# Side-chain replacements in a nanobody against glutaredoxin

The target is glutaredoxin from unclassified Candidatus Methanoperedenaceae.

Target sequence: MVSVKLYSAQSCPFCAMARNFFKGAGVEFEDIDMSKDPDAAEEMVRKSGKMLIPQIEIGDTIIVGFDEEAIKRELGIDV

Starting nanobody, numbered sequentially along the chain: QVQLVETGGGLVQAGGSLRLSCAASGNISYINIMGWYRQAPGKQRELVAAITSSGYTRYADSVQGRFTISRDNAKNAVYLQMNSLTPEDTAVYFCNAFVRIDPNINAMEMYWGQGTQVTVSS

Co-folded model of the target and the binder:
């Protein structure tokens, strides 16, 4: 089972879209709320070089922004 | 870059009211979402209220009915009217903004102010 991490914030609409997609597809994920965990923002930027949200880490791959087709390809699912 | 400056914090007695203001400045043309978060000592920062440029609002359950968020799009400013304050509302209040800088990517940049202290005495 591949790990899925979502770097997010509470009032971000694209983050809400990502959460809804994972829940609808039955994908377990760790929701890393950067408004609650300031160290998470540094980790996200260290890994991707980008200060944009959401970012989605699937295994060793980082997708910047909510890109449903890229997420499906990395997870091997068709929704 | 966008800079956010909060004003209006201070000391108030329980049952009282305060109005927070936050103005955005810098290299900005459009701010999609503005809002307020707060952080009490020893706790994580939590969402208080947010408002879109079109005027849709969202509130934390703990402040619903007591706090009102509003914004002035021409001034890039957001306001938080806080009524019926209790000591549990004591926190540093942070202004927050989201800006979509690339229309081809479903992502936003997130900005924070430096915070303003609100202290509610019993």
């Amino acid at each position: 089972m591949v790990s899925v991490k979502l770097y997010s914030a509470q009032s971000c609409p694209f983050c809400a879209m990502a959460r809804n997609f994972f829940k609808g597809a039955g994908v377990e994920f760790e929701d890393i709320d950067m408004s609650k965990d300031p160290d998470a923002a540094e980790e996200m930027v260290r890994k991707s070089g980008k200060m944009l949200i959401p970012q989605i880490e699937i295994g060793d791959t980082i997708i910047v922004g909510f890109d449903e087709e890229a997420i499906k390809r990395e997870l091997g699912i068709d929704v | 870059q966008v800079q956010l400056v909060e004003t209006g914090g201070g000391l108030v007695q329980a049952g009282g009211s305060l109005r927070l203001s936050c103005a955005a400045s810098g290299n900005i043309s459009y701010i999609n979402i503005m809002g307020w978060y707060r952080q009490a000592p020893g706790k994580q920062r939590e969402l208080v209220a947010a408002i879109t440029s079109s005027g849709y609002t969202r509130y934390a359950d703990s402040v619903q009915g007591r706090f009102t968020i509003s914004r002035d799009n021409a001034k890039n400013a957001v306001y938080l009217q806080m009524n019926s304050l209790t000591p549990e509302d004591t926190a540093v209040y942070f202004c927050n903004a989201f800006v979509r800088i690339d229309p081809n990517i479903n992502a936003m940049e997130m900005y924070w102010g430096q915070g303003t202290q609100v202290t509610v005495s019993s």

All structures and binding outcomes here are computed, not measured.

## I33W and M108F

The binder's Ile33, in CDR1, rests on target Pro13. Its Met108, in CDR3, covers target Pro13 and Phe14 and shares a backbone hydrogen bond with Ile53. Is this mutant predicted to improve on the starting sequence?

Result: No, it is a step backward. Phe108 keeps methionine's contacts and Trp33 adds target Ser11, but the binder's framework loses hydrogen bonds to target Ser11 and Gln10 and its contact with Lys36. The extra bulk may displace the framework.

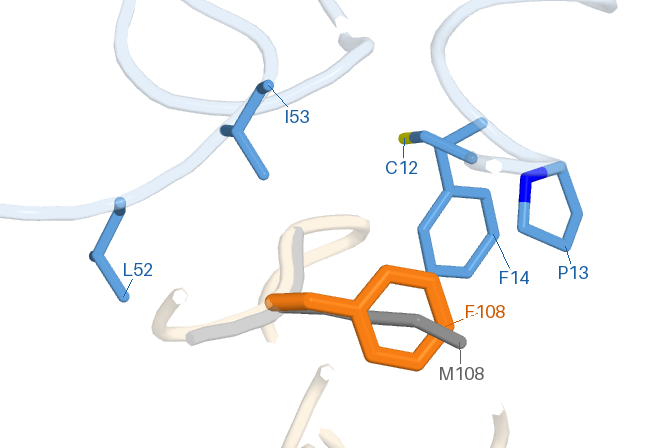
M108F beside target Pro13, Phe14 and Ile53, with the old side chain gray, the new one orange and target residues blue. In every panel, a dashed line is a polar contact in that particular model; some don't hold up in repeat predictions, and the text doesn't count them.

## R58H and F98M

The binder's Arg58, in CDR2, hydrogen-bonds to the backbone of target Gln10. Its Phe98, in CDR3, lies against target Ala9, Ser11, Cys12 and Ile53. Is the mutant expected to bind at least as well as the parent sequence, the best so far?

Result: No, it falls far short. No reliable binding arrangement emerges, so contacts cannot show which replacement is responsible.

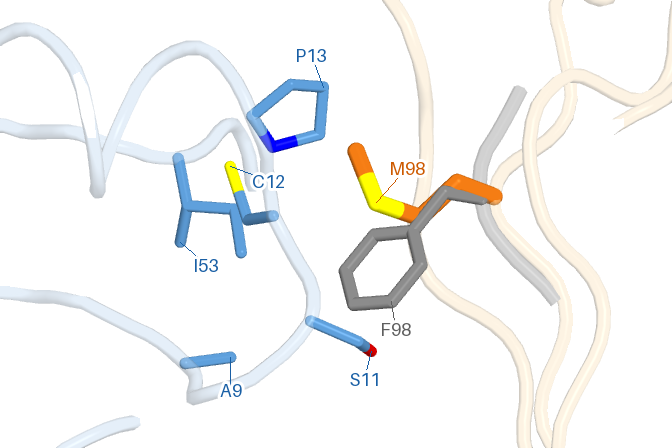
F98M overlaid on the parent's pose, near target Ser11, Cys12 and Ile53.

## M108Y

Here only the binder's Met108, over target Pro13 and Phe14, is replaced. Is the mutant predicted to be a poorer binder than the parent sequence?

Result: No, it is a better one, and M108Y is carried forward. Tyr108 keeps both contacts and the backbone bond to target Ile53 while also reaching Cys12, and binder Leu47 gains contact with target Ser11. The broad ring probably covers this nonpolar patch more fully than methionine.

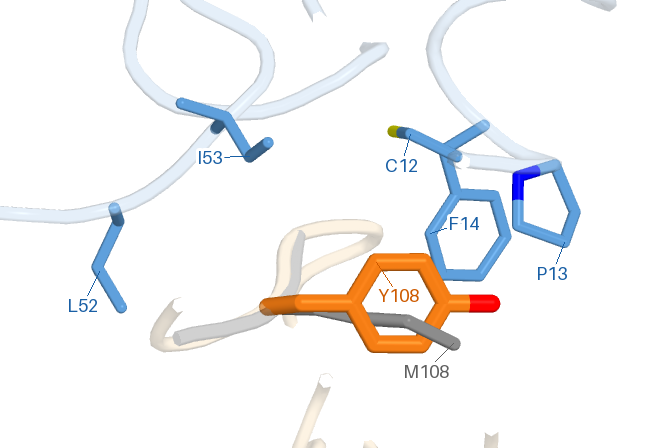
M108Y beside target Cys12, Pro13 and Phe14.

## F98N and E109N

In the binder's CDR3, Phe98 meets target Ala9, Ser11, Cys12 and Ile53, while Glu109 only grazes target Met51 and Leu52. Are two asparagines good or bad for predicted binding?

Result: Very bad. The mutant cannot be placed on the target with confidence. Trading a large hydrophobic ring for a small polar amide plausibly removes needed packing, although the two replacements cannot be separated.

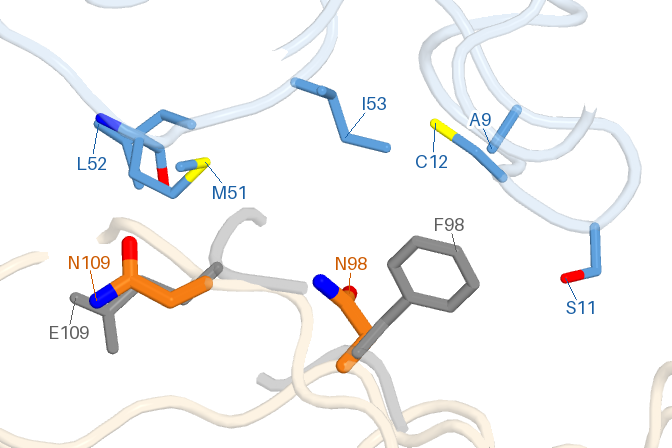
F98N and E109N overlaid on the parent's pose, near target Cys12, Leu52 and Ile53.

## A107V and Y108R

The binder's Ala107 lightly brushes target Phe14, Leu52, Ile53, Pro54 and Gly65. Its neighbor Tyr108 covers target Cys12, Pro13 and Phe14. Does this pair improve predicted binding over the parent sequence?

Result: No, it is a large step backward, with no dependable pose. Arginine brings a charge to a nonpolar patch and valine may crowd a tight space; either could explain the loss.

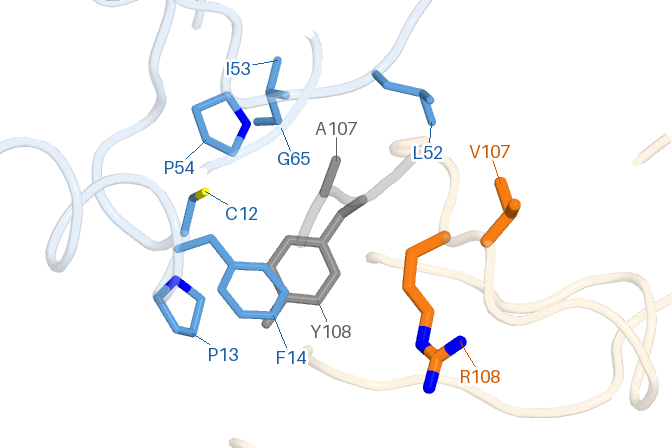
Y108R and A107V overlaid on the parent's pose, near target Pro13, Phe14 and Leu52.

## F98L and I101V

The binder's Phe98 spans target Ala9, Ser11, Cys12 and Ile53, whereas its Ile101 hardly reaches target Leu52. Both replacements are smaller but still hydrophobic. Does the mutant at least match the parent sequence in predicted binding?

Result: Yes, it surpasses it, and both replacements are kept. Leu98 touches only target Ser11 and Cys12, and Val101 remains marginal. Elsewhere, binder Tyr37 gains packing and binder Asn96 a hydrogen bond with target Ser11, while binder Arg45 bonds to the backbone of target Ser35. Less bulk may let this face of the nanobody settle closer.

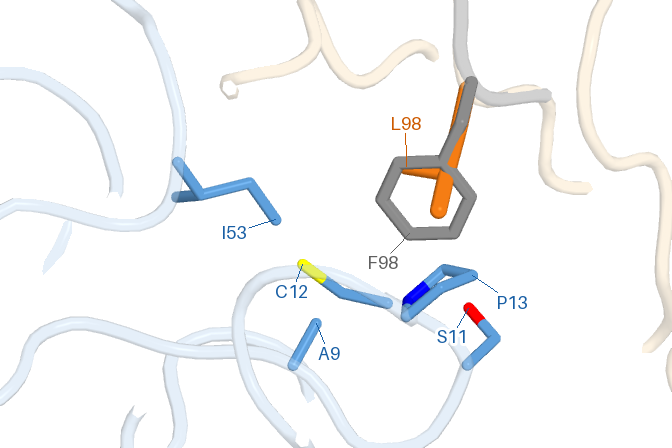
F98L beside target Ala9, Ser11, Cys12 and Ile53.

## I105Q and Y108P

In CDR3, Ile105 leans on target Val64, and Tyr108 covers target Cys12 to Phe14 while its backbone bonds to Ile53. Is the mutant expected to bind more poorly than the parent sequence?

Result: Yes, far more poorly, and its position on the target is uncertain. Proline lacks an amide hydrogen and restricts the backbone, so it may break the pairing with target Ile53. Glutamine also makes a less natural partner for a valine.

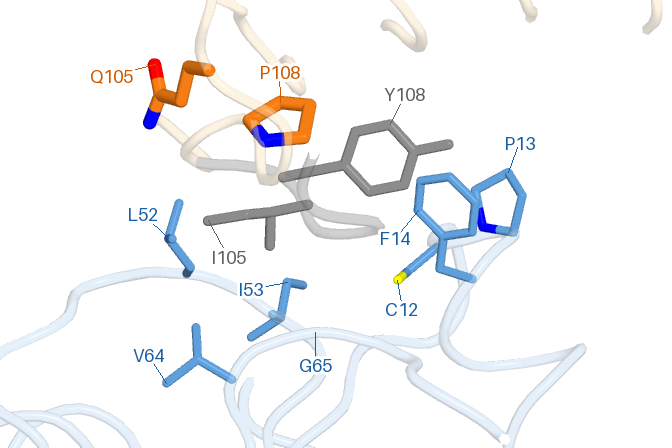
Y108P and I105Q overlaid on the parent's pose, near target Phe14, Ile53 and Val64.

## I33M and L98H

The binder's Ile33 sits against target Pro13, and its Leu98 against target Ser11 and Cys12. Is this pair good or bad for modelled binding?

Result: Bad. Met33 leaves target Pro13 and only skims Gln10 and Ser11, while His98 shifts to target Ile53. Binder Tyr37 loses its packing and both hydrogen bonds with target Ser11. New framework bonds to target Ser35 and Lys36 apparently do not compensate.

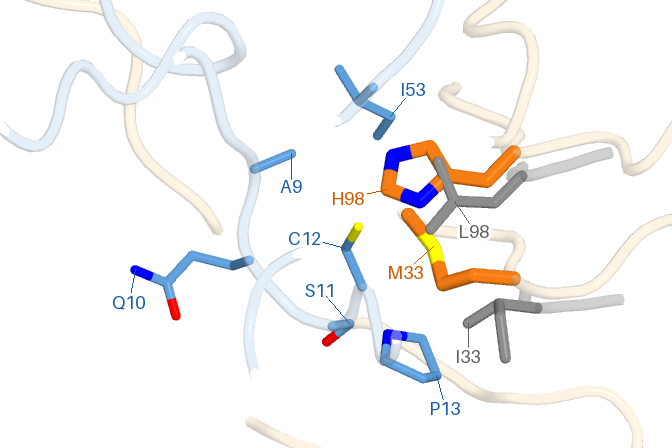
L98H and I33M beside target Ser11, Pro13 and Ile53.

## I33K and R100Y

The binder's Ile33 touches target Pro13, and its Arg100, in CDR3, lies against target Phe14. Is the mutant a predicted improvement on the parent sequence?

Result: No, it is a long way behind. Tyr100 still meets target Phe14, but Lys33 leaves target Pro13 to pack and hydrogen-bond with Ser11. Binder Tyr37 loses its whole hold on that serine, which suggests that lysine displaces a more useful partner.

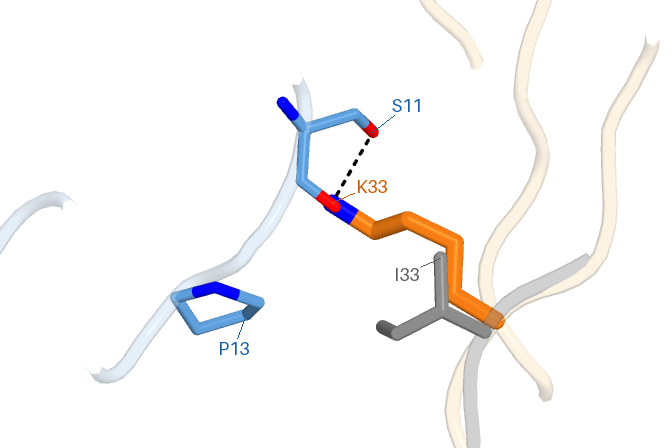
I33K beside target Ser11 and Pro13.

## I33L and L98K

The binder's Ile33 and Leu98 present hydrocarbon to the target, the first at Pro13 and the second at Ser11 and Cys12. Is the mutant predicted to be at least as good as the parent sequence?

Result: No, it falls short. Leu33 stays on target Pro13, and Lys98 keeps leucine's contacts while bonding to the target backbone at Gln10 and Ser11. Yet binder Tyr37 again loses target Ser11, so the new bonds seem to cost more than they bring.

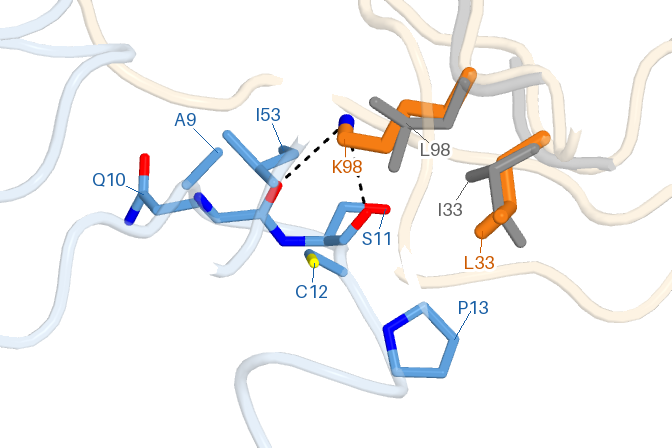
L98K and I33L beside target Gln10, Ser11, Cys12 and Pro13.

## I105K and Y108F

The binder's Ile105 contacts target Val64, and its Tyr108 lies across target Cys12, Pro13 and Phe14. Is predicted binding poorer than for the parent sequence?

Result: Yes, much poorer, with no trustworthy pose. Phe108 holds its contacts in the earlier I33W and M108F mutant, so suspicion falls on the lysine charge beside target Val64. Losing the tyrosine hydroxyl may also matter.

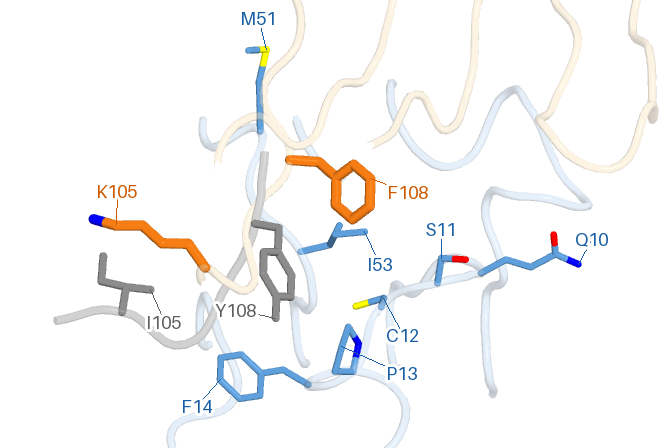
Y108F and I105K with target Cys12, Pro13, Phe14 and Ile53.

## R58E and N104T

The binder's Arg58 bonds to the backbone of target Gln10, while its Asn104, in CDR3, has no lasting target contact. Are these replacements good or bad for predicted binding?

Result: Bad. Neither new residue engages the target steadily. Binder Tyr37 loses its packing and binder Asn96 its bond with target Ser11, and binder Arg45 releases target Ser35. Glutamate cannot donate arginine's hydrogen bond, and its opposite charge may unsettle this face.

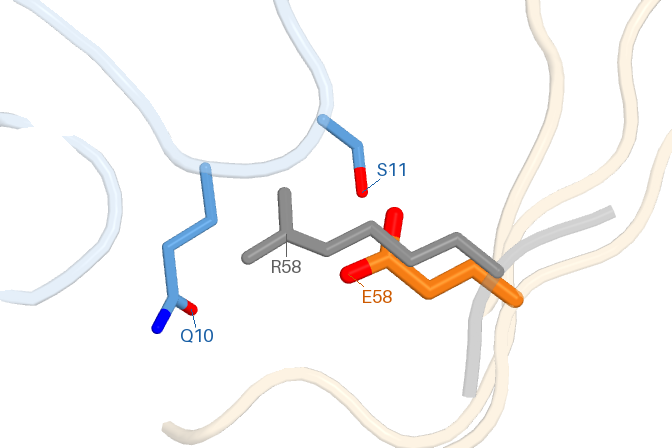
R58E near target Gln10 and Ser11.

## R100S and Y108K

The binder's Arg100 and Tyr108 both press on target Phe14, and the tyrosine also covers target Cys12 and Pro13. Is the mutant expected to outperform the parent sequence?

Result: No, it does far worse, and no convincing complex forms. Serine is short and lysine has no flat surface, so target Phe14 probably loses two packing partners at once.

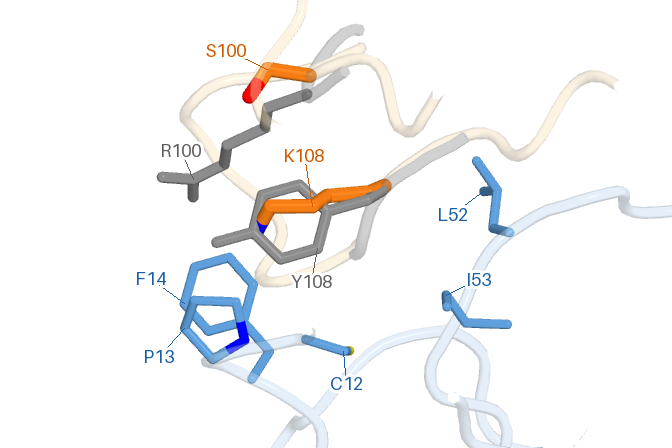
Y108K and R100S with target Cys12, Pro13 and Phe14.

## I33V and E109R

The binder's Ile33 rests on target Pro13, and in the current parent sequence Glu109 lies against target Leu52. Does the mutant at least equal that parent in predicted binding?

Result: Yes, it exceeds it, and both replacements are carried forward. Val33 keeps target Pro13 with one carbon fewer, while Arg109 only brushes target Met51 and Leu52. No new contact explains the gain; an easier fit or the removal of a negative charge could contribute.

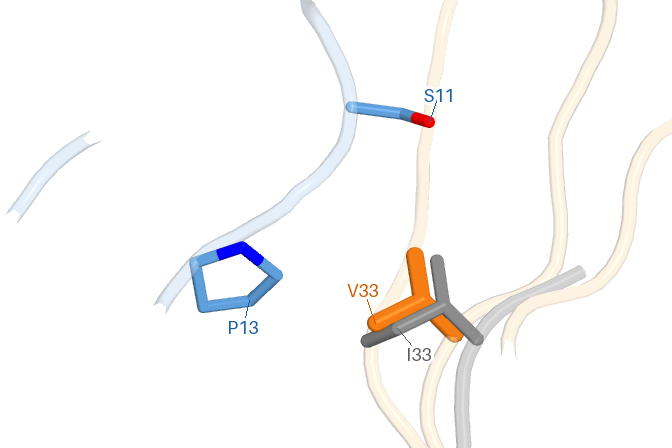
I33V beside target Ser11 and Pro13.

## N96V

The binder's Asn96, at the base of CDR3, hydrogen-bonds to target Ser11. Does valine make a poorer predicted binder than the parent sequence?

Result: Yes, a poorer one. Val96 has no stable target contact, binder Tyr37 loses its bond to the backbone of target Ser11, and binder Met110 leaves target Ile53. Valine's side chain cannot hydrogen-bond, and this lone replacement suggests that the asparagine also steadies other contacts.

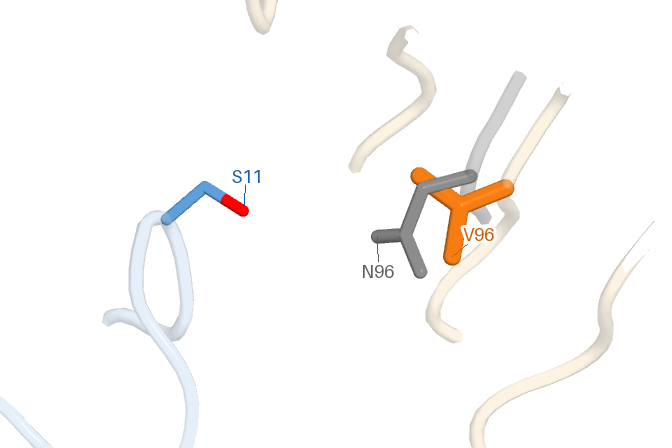
N96V near target Ser11.

## N32D and R58T

The binder's Asn32, in CDR1, makes no persistent target contact, while its Arg58 bonds to the backbone of target Gln10. Is the pair good or bad for computed binding?

Result: Neither; it is about level, and the parent sequence stays. Neither Asp32 nor Thr58 holds the target. The arginine's bond thus looks dispensable, so the earlier R58E and N104T loss may reflect glutamate's charge or the accompanying replacement.

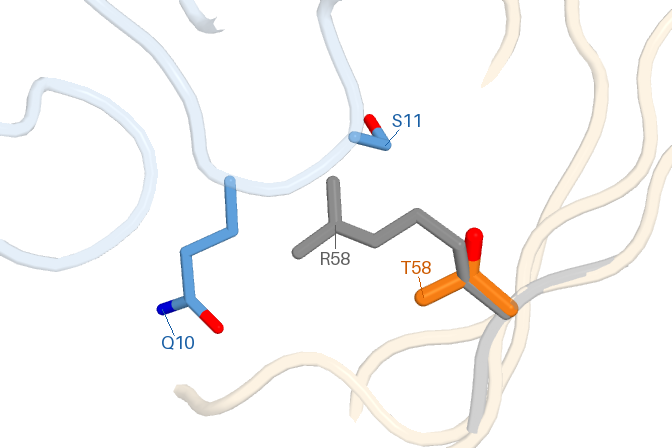
R58T near target Gln10 and Ser11.

## Y56I and R109A

The binder's Tyr56, in CDR2, has no regular target partner, and its Arg109 only grazes target Met51 and Leu52. Is the mutant predicted to improve on the parent sequence?

Result: No, it is roughly equal and is not kept. Ile56 also lacks a partner, and Ala109 grazes the same residues. A positive charge at binder position 109 appears unnecessary.

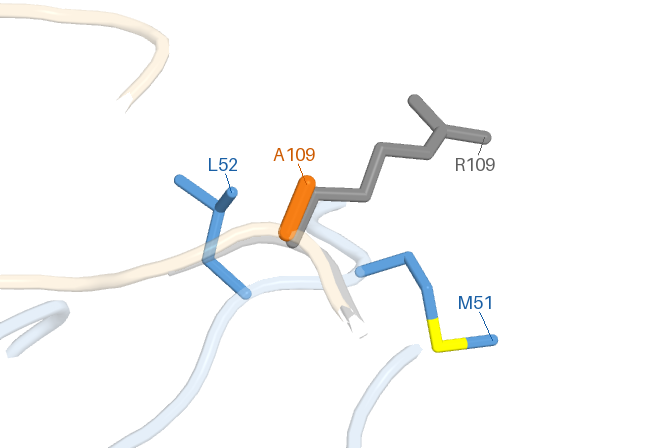
R109A near target Met51 and Leu52.

## What this target wants from a binder

The best design carries I33V, F98L, I101V, M108Y and E109R. It is predicted to bind far better than the start, with a confidently modelled interface.

Final sequence: QVQLVETGGGLVQAGGSLRLSCAASGNISYINVMGWYRQAPGKQRELVAAITSSGYTRYADSVQGRFTISRDNAKNAVYLQMNSLTPEDTAVYFCNALVRVDPNINAYRMYWGQGTQVTVSS

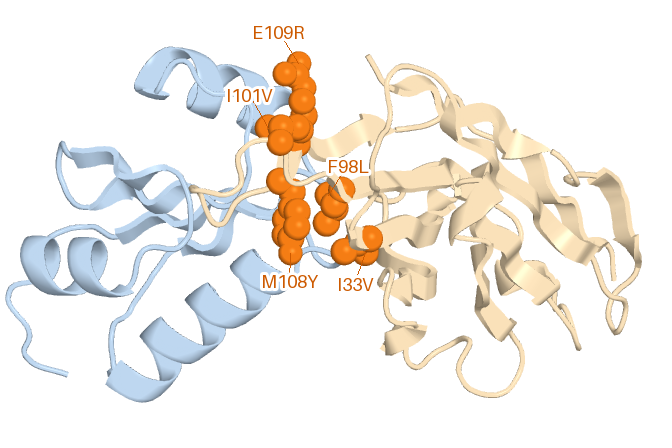
The final complex, with the target pale blue, the binder pale orange and side chains that differ from the start as orange spheres.

The predictions favor a CDR3 that covers the target's nonpolar surface. Tyrosine at binder position 108, over target Cys12, Pro13 and Phe14, is the only gain traced to a single replacement. Around it, binder Arg100, Ile105, Ala107 and Met110 meet target Phe14, Val64, Leu52 and Ile53, respectively. Backbone bonds join binder Asn106 to target Phe66 and binder Tyr108 to target Ile53.

They also favor hydrogen bonds from binder Tyr37 and Asn96 to target Ser11, flanked by compact hydrophobic side chains such as the binder's Val33 and Leu98. The framework adds contacts with target Gln10, Ser35 and Lys36. Binder positions 32, 56 and 109 appear more tolerant, and 58 accepts threonine.

The predictions argue against valine at binder position 96. On the less certain evidence of paired replacements, they also disfavor positive charge or proline at 108, polar or charged residues at 98 and 105, long or bulky ones at 33, and glutamate at 58. A new hydrogen bond is not expected to help if it comes at the cost of binder Tyr37's hold on target Ser11.